Changes to a nanobody modelled against a bacterial glyoxalase family enzyme

A phenylalanine, set in a strand beside a proline-containing loop, was the most distinctive residue of the site examined here. The target was a bacterial enzyme of the catechol 2,3-dioxygenase-like lactoylglutathione lyase family, and the binder was a nanobody. All structures and effects on binding were computed estimates, and none was measured.

Target sequence: MDWKLEVLVIPVSDVDRAKEFYAGKLGFSLDTDFAPNEHFRVVQVTPPGSACSIVFGKGLPTGSQMKGCQFVVADIAAAADQLTGAGIEHSGMVHFADGAQTPGRDPQDADYGTFVFFDDPDGNTWSVQQGKR

Starting nanobody: EVQLVESGGGLVQPGGSLRLSCAASGRTFGRLIMGWFRQAPGQEREFVALINPSDDSTDYSDSAKGRFTISRDNAKNTVYLQMNSLKPEDTGVYFCAAVVLSRFLQVYWGQGTQVTVSS

Predicted starting complex, target first:
Amino acid sequence: MDWKLEVLVIPVSDVDRAKEFYAGKLGFSLDTDFAPNEHFRVVQVTPPGSACSIVFGKGLPTGSQMKGCQFVVADIAAAADQLTGAGIEHSGMVHFADGAQTPGRDPQDADYGTFVFFDDPDGNTWSVQQGKR
Amino acid sequence: EVQLVESGGGLVQPGGSLRLSCAASGRTFGRLIMGWFRQAPGQEREFVALINPSDDSTDYSDSAKGRFTISRDNAKNTVYLQMNSLKPEDTGVYFCAAVVLSRFLQVYWGQGTQVTVSS
């Protein structure tokens, strides 16, 4: 039986700011913005090429700031350029050598060897990993 | 599929109390956000109260705060709305709603129960 993770709920303090970040700056598809009143709101966005959506809003079952979630991309240099062009602060490309985070692309350009880290405005953290081309 | 059945509505005088019940049947997870909405004739549905399934935290509209209390009984899959100090402007059809956070957001509605506050 296949298990698919398809909804990730994250905490935000300002729903419009988060919507601008994910749908505006990052260009994720805006699937839903449902607000039957001022106290309940669900905004759902989907990264390009993913079946998993990111959900934020008001009155949602959320915990602490999200840490440790990761995107995989076919071209991490292009992803870093996209973040820079959108005005999003990020680590630049990094890799891990001898257990230490080291600036720059993986020297052998291995699949899954190069990363970029960035945060959203609410301190939810994301990593981006170079996948297969 | 979730089915919702409201009960407890009726005619009450101003200052009176009513307790609404909403029984959920079908598959229920601790992931259902449950709430109450109301609709006066010619008006859109408006939010009244909601309860978060994970920690039982609650939220209320300004008009309900201090007068209404939402609660739930997980063993019975039932959500309650205790309405005190009722006013004529509380008159309307009260709907139970369940919101399922899924890849495609789903909102389930009950048929509604009439609450009438008048002398």

Residues were numbered sequentially along each chain, not by an antibody scheme. Each mutant was made from the best design so far and compared with it. The starting nanobody could not be placed on the target with confidence.

The first mutant carried R103H and L105Y in the binder's CDR3 loop. With these changes, the target was predicted to be held more weakly. They replaced a long cation with a shorter, mostly neutral ring and a leucine with a larger aromatic. Neither design had a reliable pose, so contacts could not explain the result, and the pair was dropped.

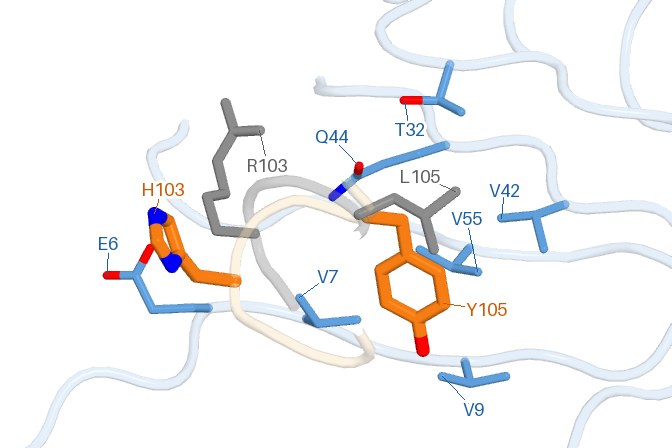
R103H and L105Y with target E6, T32, V42, Q44 and V55; in close-ups, old side chains are gray, new ones orange and target residues blue. In every panel, a dashed line is a polar contact in that particular model; the description keeps to bonds found in a majority of the models.

For L50P in CDR2 with L101A in CDR3, the predicted effect on binding was a decrease. Both changes reduced hydrophobic bulk, and proline also removed a backbone amide hydrogen. The pose remained uncertain, so the loss could not be traced, and both leucines stayed.

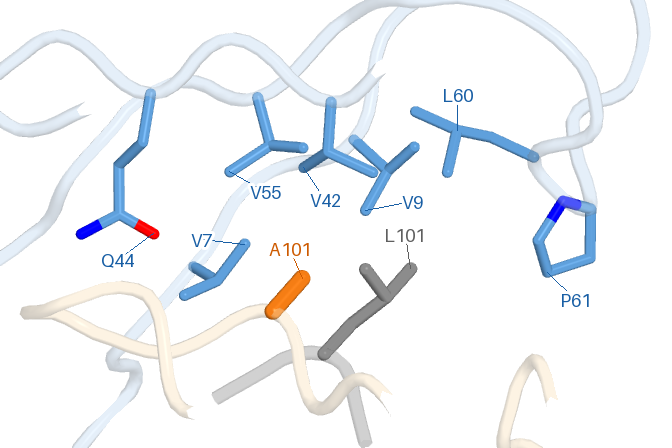
L101A with target residues including V42, V55, L60 and P61.

Taken on its own, S54R in CDR2 appeared to disfavor binding in the model. A long, charged side chain replaced a small hydroxyl without producing a dependable pose. No contact accounted for the outcome, and serine was retained.

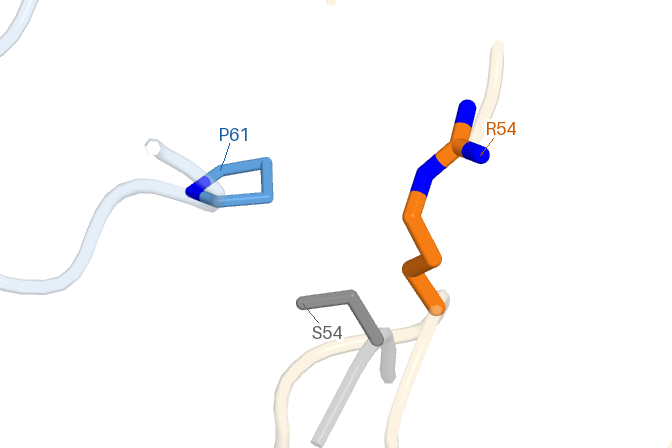
S54R with target P61.

When D59V in CDR2 was combined with L105Y, a weaker hold on the target was predicted. The placement was still unresolved. L105Y had now appeared in two poorer mutants, but never alone, so its share was unknown. The starting sequence remained the best design so far.

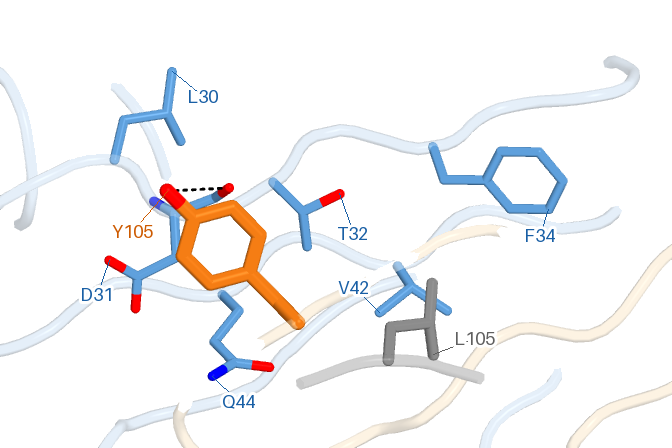
L105Y with target residues including T32, F34, V42 and Q44.

The computed effect of V107P in CDR3 was a large increase in binding. A confident pose emerged, with the new proline packed against target F34. Proline rings sit well on aromatic faces and also restrict the backbone, so the change may have both supplied a contact and held CDR3 in a suitable shape. This mutant became the best design so far.

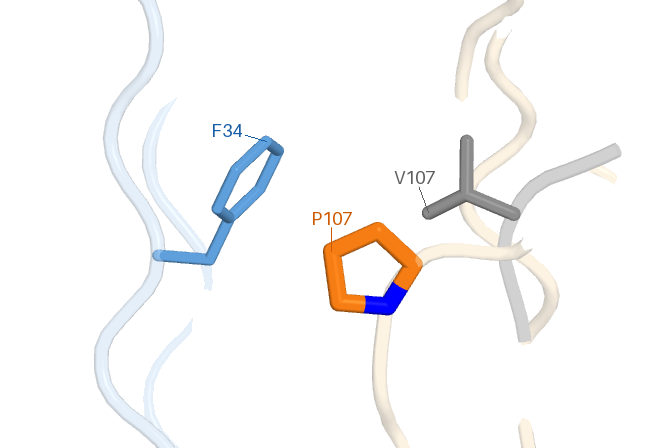
V107P with target F34.

Taken together, T58I in CDR2 and F104N in CDR3 appeared to favor binding in the model. Binder position 58 made no lasting target contact as either residue, and position 104 only grazed target Q44 before and after. Elsewhere, binder N52 gained a hydrogen bond to the backbone of target G59. The benefit may therefore have been indirect, and it could not be assigned to either change. Both were carried forward.

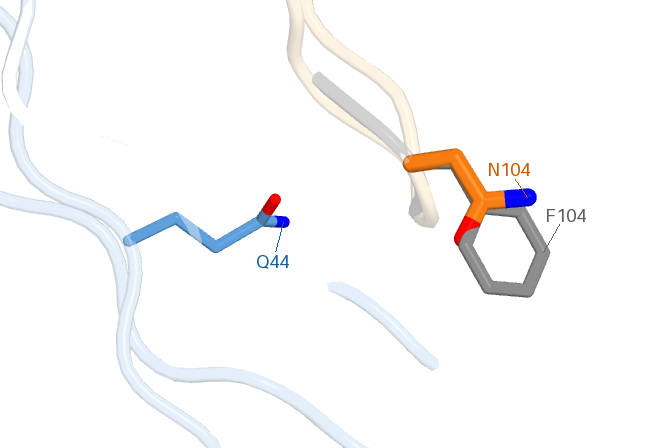
F104N with target Q44.

With I33V in CDR1 and Q106G in CDR3, the target was expected to be held more tightly. The smaller valine kept the packing on target F40. Binder Q106 had made no persistent contact, whereas glycine formed a backbone hydrogen bond to target T32. Binder F47 also gained packing on target P36, and binder L50 on target F40.

In exchange, binder L101 left target V55, and binder L105 lost its backbone hydrogen bonds to target T32 and Q44. Glycine's flexibility may have let the loop settle differently against the strand, although the two changes were not separated. The pair was incorporated into the best design so far.

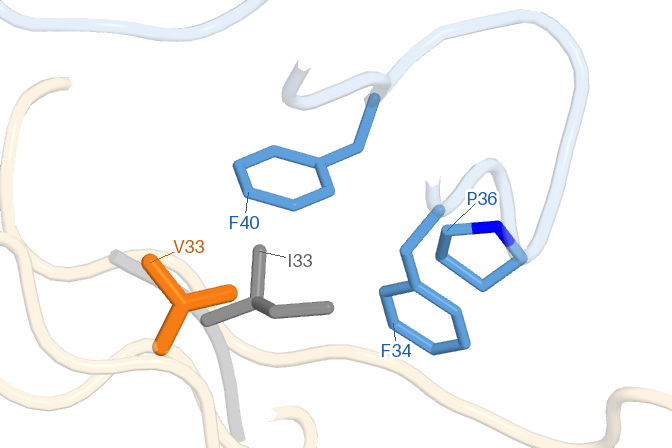
I33V with target F34, P36 and F40.

For P107I, the predicted change in binding was a large decrease. Isoleucine still packed on target F34, and binder R103 gained a contact with target A51. However, the backbone hydrogen bonds from binder S102 to target Q44 and from binder G106 to target T32 disappeared, as did the packing of binder L50 on target P36. Hydrophobic contact with the phenylalanine was evidently not enough, which suggested that proline also organized the loop. Proline was kept.

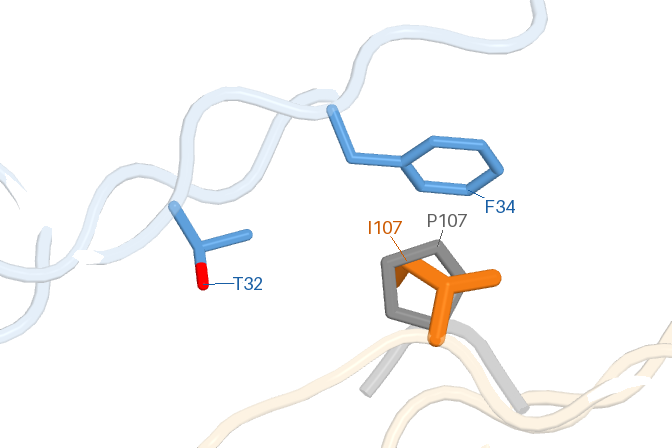
P107I with target T32 and F34.

By itself, S102D in CDR3 appeared to weaken the modelled binding. Serine had made a backbone hydrogen bond to target Q44, while aspartate only brushed target V7 and Q44. A new salt bridge between binder R103 and target E6 did not compensate. A carboxylate was probably ill suited to a spot beside a valine, where it lacked a charged partner, and the change was discarded.

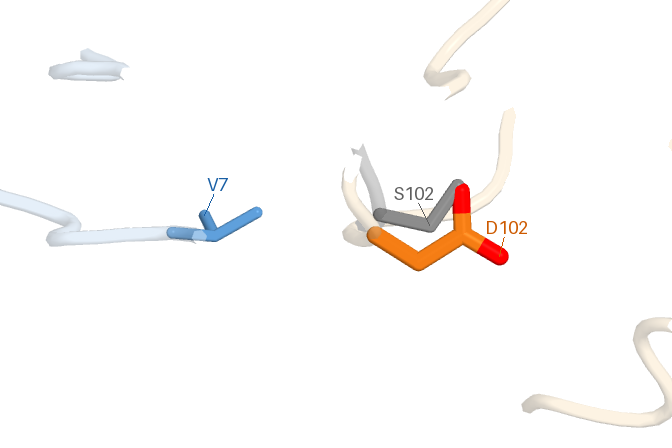
S102D with target V7.

On introducing G106R, the target was predicted to be held less tightly. The glycine's backbone hydrogen bond to target T32 gave way to a marginal contact. Binder L105 recovered its bond to that threonine, and binder L101 and R103 packed on target V55 and A51, respectively. Binder F47 and L50, however, lost their contacts with target P36 and F40. This partly restored the arrangement seen with glutamine, implying that a long side chain here shifted the interface. Glycine stayed.

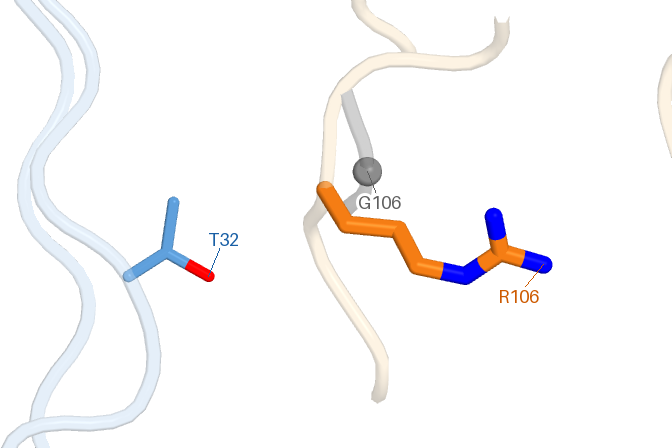
G106R with target T32.

The computed result of V33W with D59Y was a decrease in binding. Tryptophan packed on target F34 and P36 in place of valine's contact with target F40. Tyrosine kept the aspartate's packing on target H39 and reached target F40, but gave up the hydrogen bond to target N37. Binder V99 also gained packing on target V42. The added bulk may not have repaid the lost polar bond, though neither change was tested alone. Neither was retained.

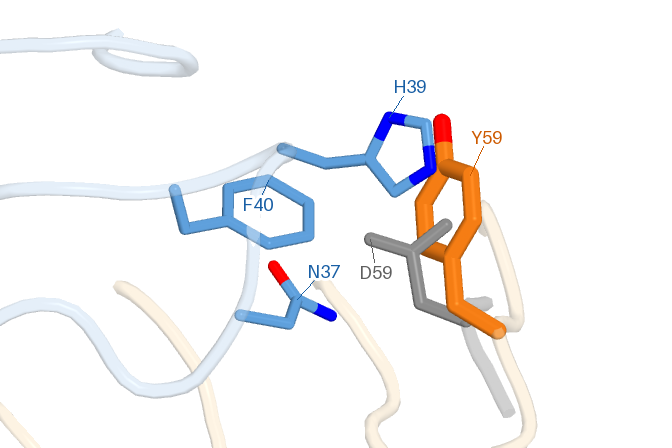
D59Y with target N37, H39 and F40.

As a pair, G106L and P107Y appeared to disfavor the modelled binding strongly. The nanobody could no longer be placed reliably, leaving no assurance of the former contacts with target T32 and F34. Replacing a flexible glycine and a rigid proline at once plausibly disrupted the loop's shape, in keeping with the single changes at both positions. The pair was rejected.

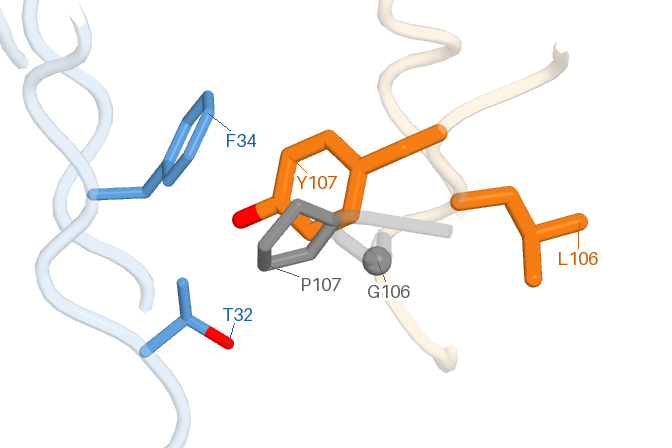
G106L and P107Y with target T32 and F34.

With S54Y and R103D in place, the target was predicted to be held about equally tightly. Tyrosine kept the serine's packing on target P61 but not its hydrogen bond to the backbone of target G59.

Binder R103 had packed on target E6, T46 and S53, formed a salt bridge with target D31, and hydrogen bonded to target T46 and the backbone of target A51. It had also bonded to target Q44 through its own backbone. Aspartate preserved only that last bond and put a negative charge near target E6. The level outcome was unexpected from these losses, and the best design so far was unchanged.

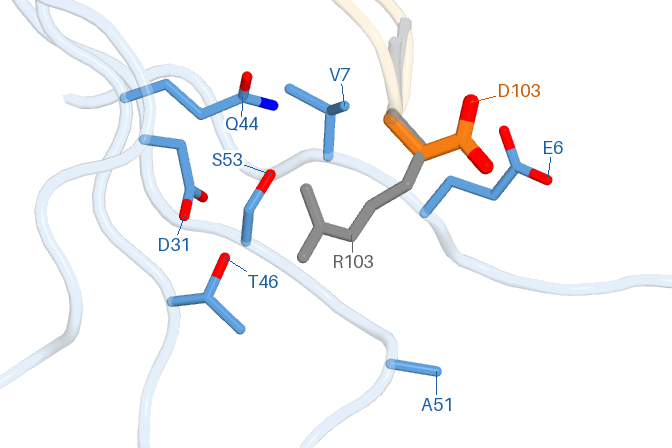
R103D with target residues including E6, D31, Q44, T46, A51 and S53.

For V33I with P107V, the predicted effect was a large drop in binding. Both changes restored starting residues, and the pose that had placed them on target F40 and F34 became unreliable. Isoleucine at binder position 33 had earlier been compatible with a confident pose, so loss of the proline was the likelier cause. The mutant was set aside.

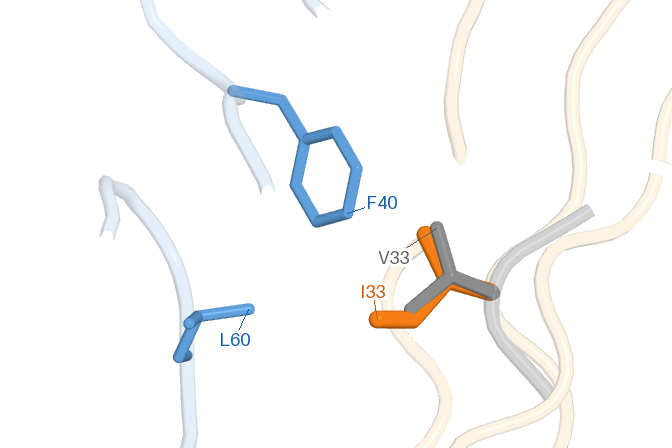
V33I with target F40 and L60.

Taken on its own, S54Y appeared to favor binding in the model. The hydrogen bond to the backbone of target G59 was again lost, while packing on target P61 persisted. An aromatic ring probably covered that proline better than serine could. The result also suggested that R103D had cancelled a benefit from the tyrosine in the earlier pair. S54Y was adopted.

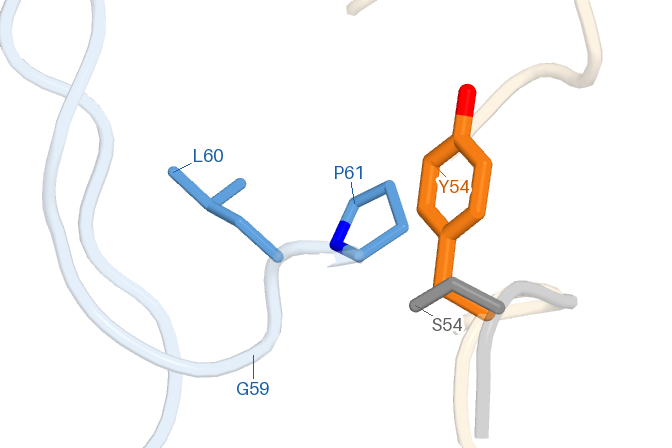
S54Y with target G59, L60 and P61.

This mutant was the best design overall. It carried I33V, S54Y, T58I, F104N, Q106G and V107P, had a confidently modelled interface, and was predicted to bind far better than the starting nanobody.

Final nanobody: EVQLVESGGGLVQPGGSLRLSCAASGRTFGRLVMGWFRQAPGQEREFVALINPYDDSIDYSDSAKGRFTISRDNAKNTVYLQMNSLKPEDTGVYFCAAVVLSRNLGPYWGQGTQVTVSS

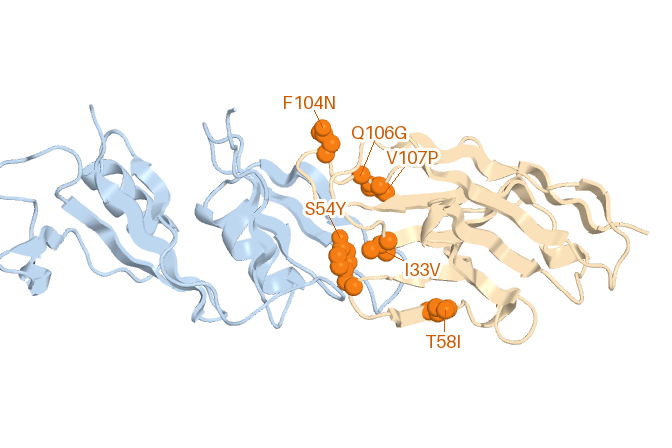
The whole final complex, with the target pale blue, the binder pale orange and side chains differing from the start as orange spheres.

The predictions favored a hydrophobic cover for target F34, P36 and F40, supplied by binder V33, L50, V99 and P107 and the framework aromatics F37, F47 and W109. Binder L105 covered target V42 and V55, while binder L101 and an aromatic at position 54 met target P61. The clearest preference was for proline at binder position 107, preceded by glycine. Binder G106 and a small, neutral S102 allowed backbone hydrogen bonds to target T32 and Q44.

Among polar contacts, the predictions favored arginine at binder position 103, facing the acidic target residues E6 and D31. They also supported keeping binder D59 as a hydrogen bond partner for target N37 and H39, and binder N52 for the backbone of target G59. They argued against replacing the proline, placing a large side chain at binder position 106, putting aspartate at 102 or 103, or enlarging positions 33 and 59 together.